Substitutions in a minibinder against a MarR family regulator

The target was a DNA-binding transcriptional regulator of the MarR family.

Target sequence: MTAAPSATAPEPIPTEVELADAIMRASKRMRKATFHRLAPHGLTPSQGRALDTLSWSGGRGIRLNQLAERLRIAPRSATTVVDALEAAGLVTRSPDPDDRRATLLQLTERGEAAVAQIAAVRQEVAAEYFGPVSSAERVTLLHLLRTAEEAYEQAHPHHGPHGHQHPHPHATPVQQP

Starting binder sequence: SIAEIILNINFIEMAISELEKPEDIDPDMDAEEREDYIEALKEALAKAKKELAAVESGEGEEEEQ

Predicted structure:
Amino acid sequence: MTAAPSATAPEPIPTEVELADAIMRASKRMRKATFHRLAPHGLTPSQGRALDTLSWSGGRGIRLNQLAERLRIAPRSATTVVDALEAAGLVTRSPDPDDRRATLLQLTERGEAAVAQIAAVRQEVAAEYFGPVSSAERVTLLHLLRTAEEAYEQAHPHHGPHGHQHPHPHATPVQQP
Amino acid sequence: SIAEIILNINFIEMAISELEKPEDIDPDMDAEEREDYIEALKEALAKAKKELAAVESGEGEEEEQ
């Protein structure tokens, strides 16, 4: 018990950790601001994501199981979300002409307006959050984030080893040949 | 219009019901975010119900044509 006290200053937090924390905080603040502006219109985050997904599918619509997969939720949860959107007049169900057992989901005119409103709110929130950052600095920041994302995707491919040097179906990511 | 206000009330009530169901909670939403969203929706609901009451009693002005 004779050790001298080691009262040293705490070590600084690594810059990449500070960046990760700032990005996560920015994301959470912008999501909160977006939802609070959409709450008077009765939209939940799940409903907003479903509307965006249907908008990206174009006018043909998609099947309910495809929506569930893209939202990463159980099919019964997707049914609940779609029931709410249909009751709100934002989405319709119709039979798939190529497979009468399947149902296609499409946006209504009110659904398209809701998508446009969500996009406008997101634009307002982003402009408010990034307004103090100059246009040139925003472009630089965007480039840096894209560079990191691209490098991350290359280092963590969804599948495994590049196939032919022995890659394989990537049913599980771990140790997949 | 009265019909639009009622429809909005119904949308907000459905949204609250969705967020209160534990098995349907968005996996990317933590408990603090969920509670904050429910509170914002309840505030919007109270405002919409107050607007409906005013229009039905004739104190509110108006409806838009």

All structures and binding outcomes described here were computed predictions, not measurements.

Step 1 made the substitution N8→S in the binder's first helix, where the asparagine had hydrogen-bonded to the backbone of target P40. The change was predicted to be tolerated, with no real gain, so the starting design remained the incumbent. Serine only grazed P40, while binder E23 gained a salt bridge to target R76. The hydrogen bond was probably either worth little or compensated elsewhere.

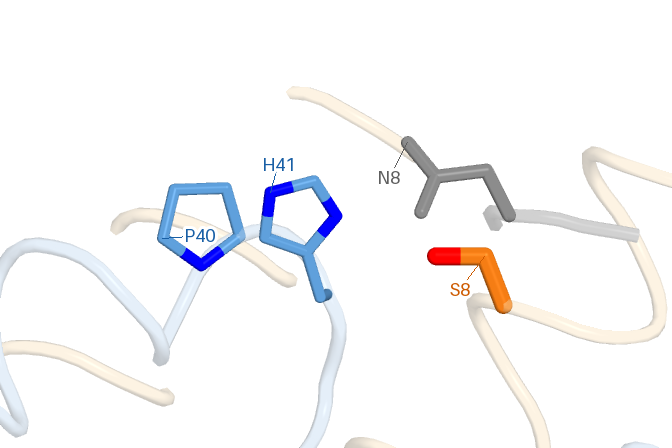
N8→S beside target P40 and H41, with the old side chain gray, the new one orange and target residues blue. Throughout, dashed lines are the polar contacts of just the one model drawn; the text goes by what most predictions agree on, which may be fewer bonds.

Step 2 combined E33→G and Y37→K in the second helix. E33 had lain against target K28 and formed a salt bridge with R31, and Y37 had rested on target F35 and P45. Predicted affinity fell, and the pair was dropped. No reliable pose emerged, but losing an acid and an aromatic ring while adding positive charge near a basic patch could explain the result.

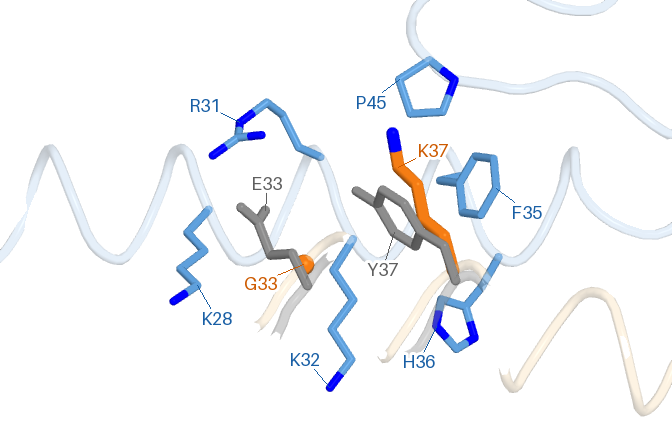
E33→G and Y37→K overlaid on the earlier pose, near target K28, R31, F35 and P45.

Step 3 tested E33→R alone, reversing the charge that had paired with target R31. The variant ranked lower and was discarded. It could not be placed with confidence, though repulsion from target K28, R31 and K32 was a plausible cause.

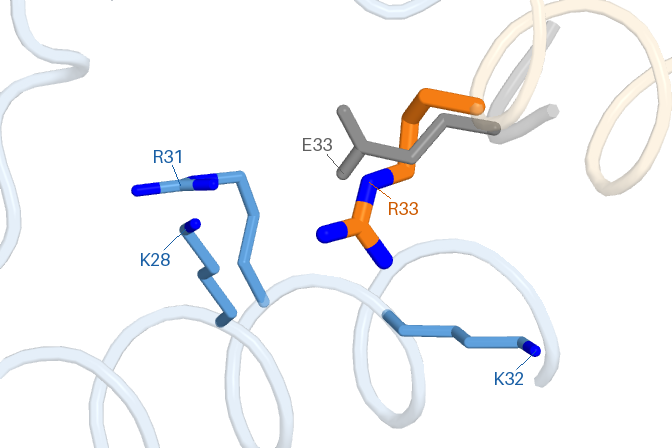
E33→R with target K28, R31 and K32.

Step 4 paired D24→E, at a loop position with no steady contact, with Y37→D, which removed the ring from target F35 and P45. The pair was expected to reduce affinity, and the incumbent stayed. The pose was again uncertain. Both replacements of Y37 had accompanied a decline, suggesting that the ring mattered, although neither was tested alone.

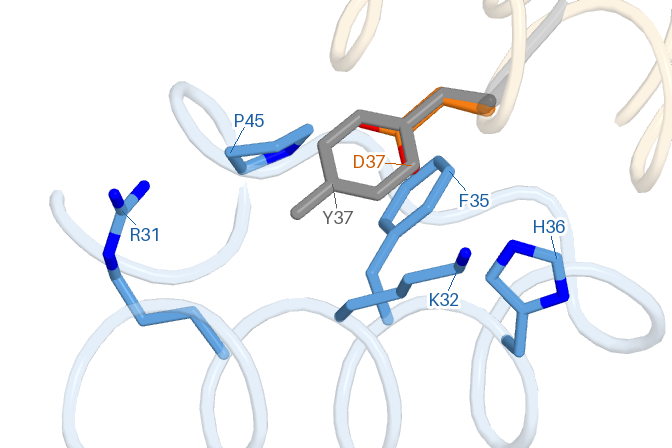
Y37→D overlaid on the earlier pose, near target K32, F35, H36 and P45.

Step 5 introduced L19→V, D30→S and A44→P. L19 in the first helix had brushed target T44, D30 in the loop had paired with target K28, and A44 in the second helix had sat against target P40. The set was predicted to be damaging and was not kept. There was no dependable pose to inspect; proline may have distorted the helix, and serine could not preserve the salt bridge.

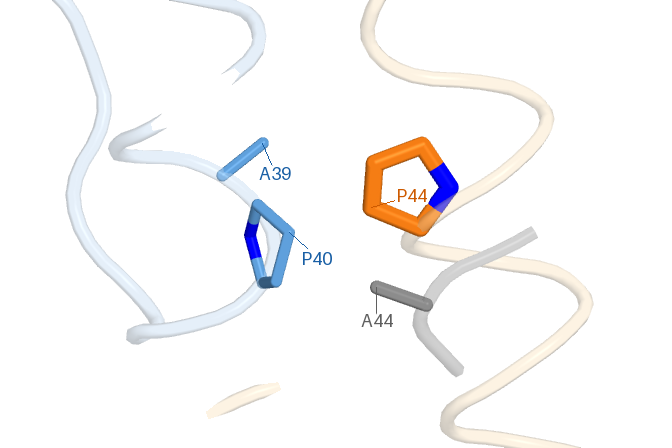
A44→P beside target A39 and P40.

Step 6 made F11→N in the first helix, where the phenyl ring had leaned on target G42 and A88. Predicted affinity rose, and the variant became the incumbent. Asparagine only skimmed target H41, G42 and A88, so the contacts did not explain the gain. Perhaps the bulky ring had hindered the seating of the helix.

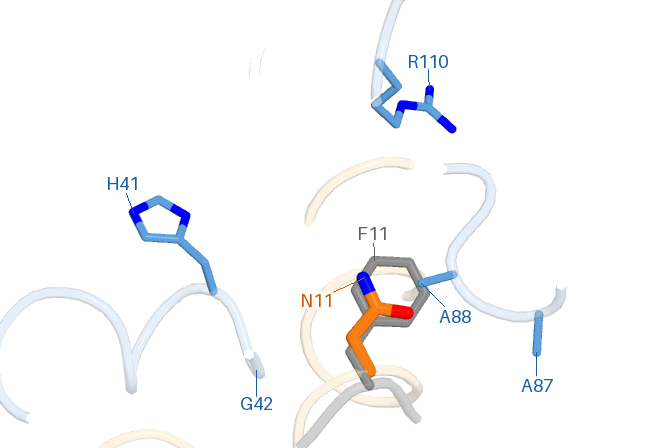
F11→N among target H41, G42, A87, A88 and R110.

Step 7 brought I25→L in the loop and D36→Y in the second helix. I25 had lightly touched target S46, I73, S77 and V81, while D36 had formed a salt bridge with target K32 and a hydrogen bond with H36. The variant ranked far higher, and both substitutions were carried forward. Leucine settled against target S77, T80 and V81, and tyrosine lay against K32 and H36 without the old polar bonds. Binder E18, E23 and E32 also gained polar contacts with target S46, T80 and K28, respectively. Better shape matching probably helped, but the credit could not be divided between the substitutions.

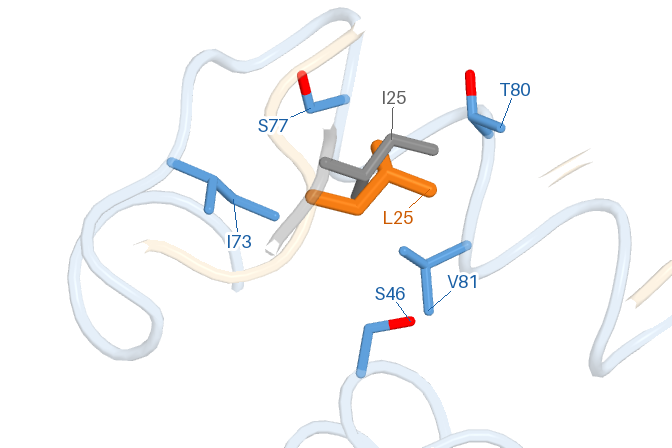
I25→L with target S46, I73, S77, T80 and V81.

Step 8 shortened an acid with E33→D. The glutamate had lain along target K28 and K32 while pairing with R31. Predicted affinity fell, so E33 was retained. Aspartate formed salt bridges with all three basic residues, but the packing disappeared, as did the bridge from binder E32 to target K32. Taken with the glycine and arginine variants, this suggested that position 33 needed length as well as negative charge.

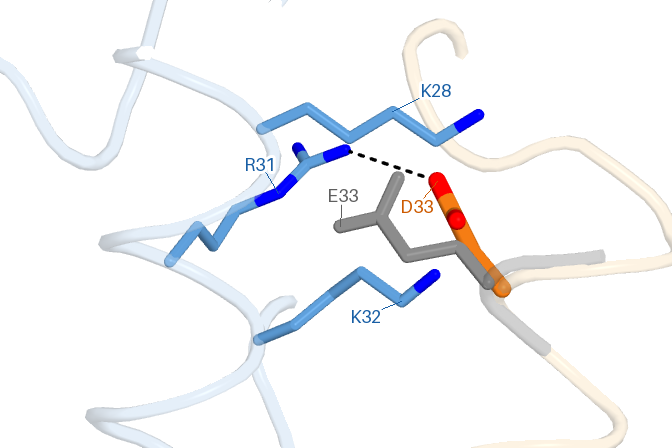
E33→D facing target K28, R31 and K32.

Step 9 combined L25→I and D26→A in the loop. L25 had nestled against target S77, T80 and V81, and D26 had paired with target R49. The changes were expected to reduce affinity sharply and were rejected. Isoleucine made a backbone hydrogen bond to target S46 but stayed packed only against S77, and alanine lost the salt bridge. Branching nearer the backbone may have fitted this surface poorly, although the missing charge could have mattered as much.

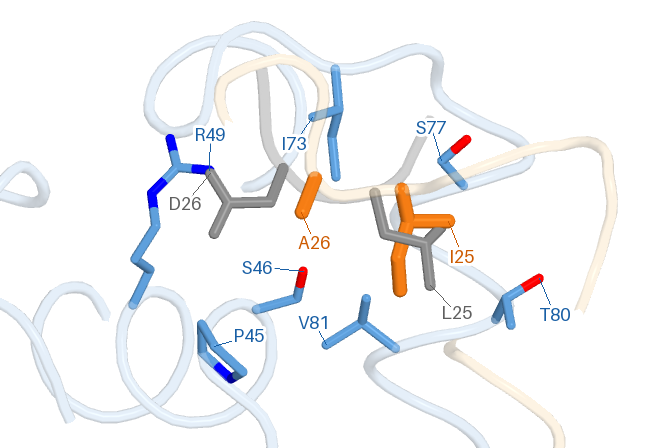
L25→I and D26→A near target S46, R49, S77, T80 and V81.

Step 10 made E18→L, L41→T and V55→E. In the first helix, E18 had hydrogen-bonded to target T44, S46 and Q47; in the second, L41 had rested on target A39 and V55 had no steady partner. The combination was predicted to be advantageous and became the incumbent. L18 fitted against target Q47, T80 and A84, T41 scarcely reached A39, and E55 made no stable contact. Binder K21 also gained packing with target T80. Burying a carboxylate means stripping away its water, so leucine may have suited the site better despite the lost hydrogen bonds, though its effect was not isolated.

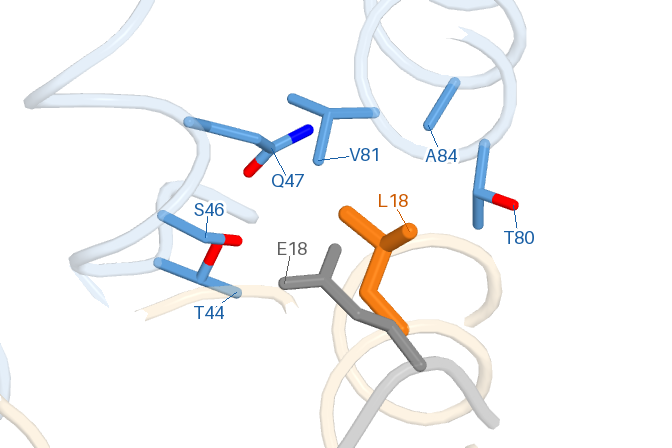
E18→L among target T44, S46, Q47, T80 and A84.

Step 11 tried N11→V, L25→T and A44→M. N11 had grazed target H41, G42 and A88, L25 had covered target S77, T80 and V81, and A44 had met target A39 and P40. The variant ranked far lower, leaving the incumbent in place. The binder shifted, bringing valine against target A84 and A87 and methionine against F35, A39 and G42, while threonine hardly reached R72 and I73. Methionine may have been too large for the old position just as the loop lost its leucine anchor.

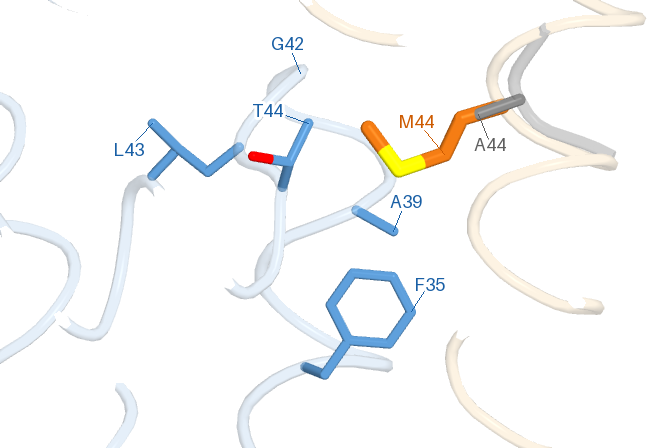
A44→M near target F35, A39 and G42, with the old binder overlaid on the new pose.

Step 12 introduced L7→E and L19→S in the first helix and E32→Q in the second. L7 had brushed target R110, L19 had rested on target T44, and E32 had bridged target K28 and K32. Predicted affinity fell steeply, and none was kept. E7 gained a salt bridge with R110, but S19 only grazed T44 and Q32 had no steady partner. The new ion pair apparently could not offset the lost packing and charge.

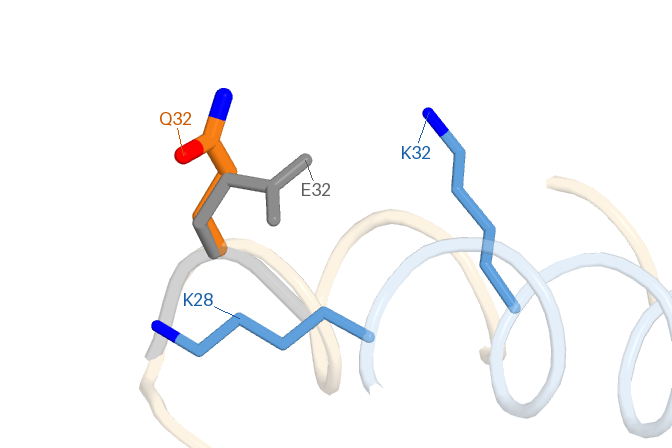
E32→Q with target K28 and K32.

Step 13 combined P27→Q and D30→E in the loop with A40→L in the second helix. P27 had lain against target R49, R72 and I73, D30 had paired with target K28, and A40 had contacted target H36. The set was predicted to be severely damaging and was dropped. Glutamine hydrogen-bonded to the backbone of R72, E30 kept the salt bridge, and leucine reached target F35 as well as H36. However, binder K21, E23 and D24 lost contacts with target T80 or S77. Removing the rigid proline may have reshaped the loop, though either other substitution could have contributed.

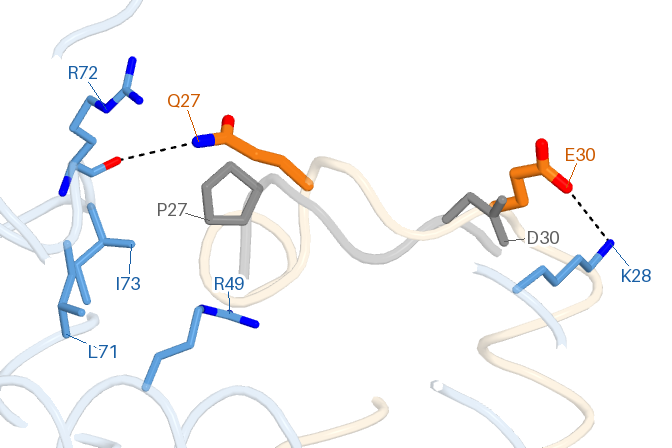
P27→Q and D30→E near target K28, R49, R72 and I73.

Step 14 made K21→I, E32→I and A44→G. K21 in the loop had leaned on target T80, E32 had paired with target K28 and K32, and A44 had sat against target A39 and P40. This variant ranked far below the incumbent and was set aside. I21 and G44 kept only faint contacts, and I32 had no stable one. As in step 12, the lost acid was a suspect, and glycine may also have loosened the helix.

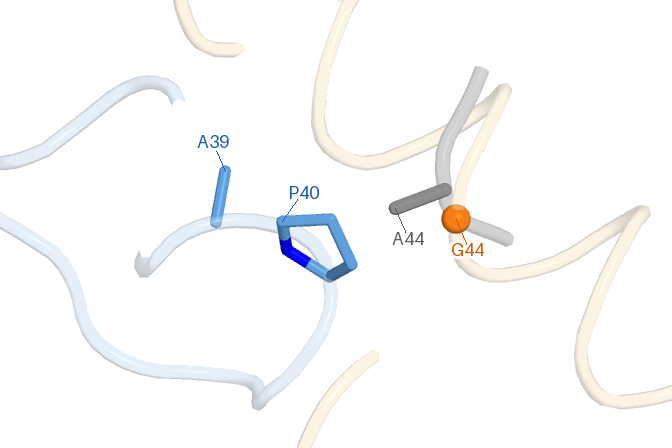
A44→G beside target A39 and P40.

Step 15 paired I12→Y in the first helix with D24→L in the loop. I12 had rested on target P40, and D24 now had a backbone hydrogen bond to target S77. The pair was expected to reduce affinity greatly, so the incumbent stood. Without a trustworthy pose, crowding by tyrosine and a disturbed loop were only possible explanations.

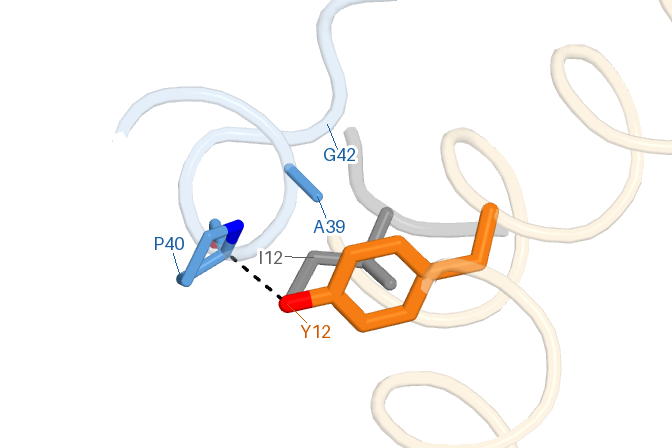
I12→Y with target A39, P40 and G42.

The best design was the incumbent from step 10, carrying F11→N, E18→L, I25→L, D36→Y, L41→T and V55→E. It ranked far higher than the start, and its interface was predicted with confidence.

Final binder sequence: SIAEIILNINNIEMAISLLEKPEDLDPDMDAEEREYYIEATKEALAKAKKELAAEESGEGEEEEQ

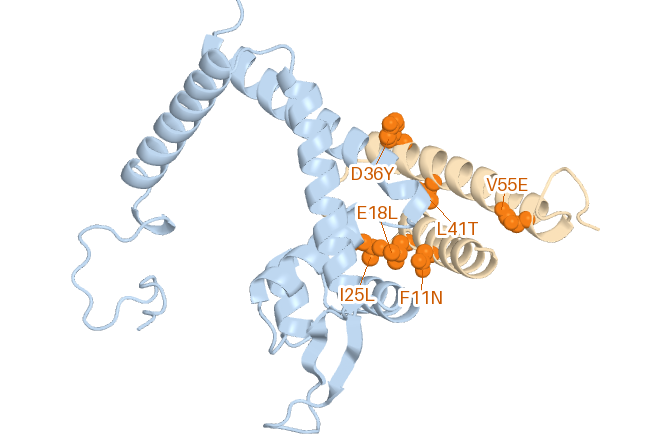
The whole final complex, with the target pale blue, the binder pale orange and side chains that differ from the start as orange spheres.

The predictions favored a binder that met the target's basic residues with acids: D26 at target R49, D28 at target R72, and D30, E32 and E33 at the target's K28, R31 and K32 patch, with glutamate preferred to aspartate at position 33. They also favored designs with leucines at 18 and 25 on the uncharged surface around target T80, P27 against target R49, R72 and I73, and aromatic rings at 36 and 37 along target K32, F35, H36 and P45. Binder I12 and the small A44 supplied nonpolar contact at target P40, as did L19 at target T44, while asparagine outranked phenylalanine at 11. Many of these preferences came from grouped substitutions and remained tentative. The predictions argued against removing or reversing interface acids, replacing Y37 with a charged residue, disturbing loop positions 25 to 27, or putting proline, glycine or a large side chain at 44.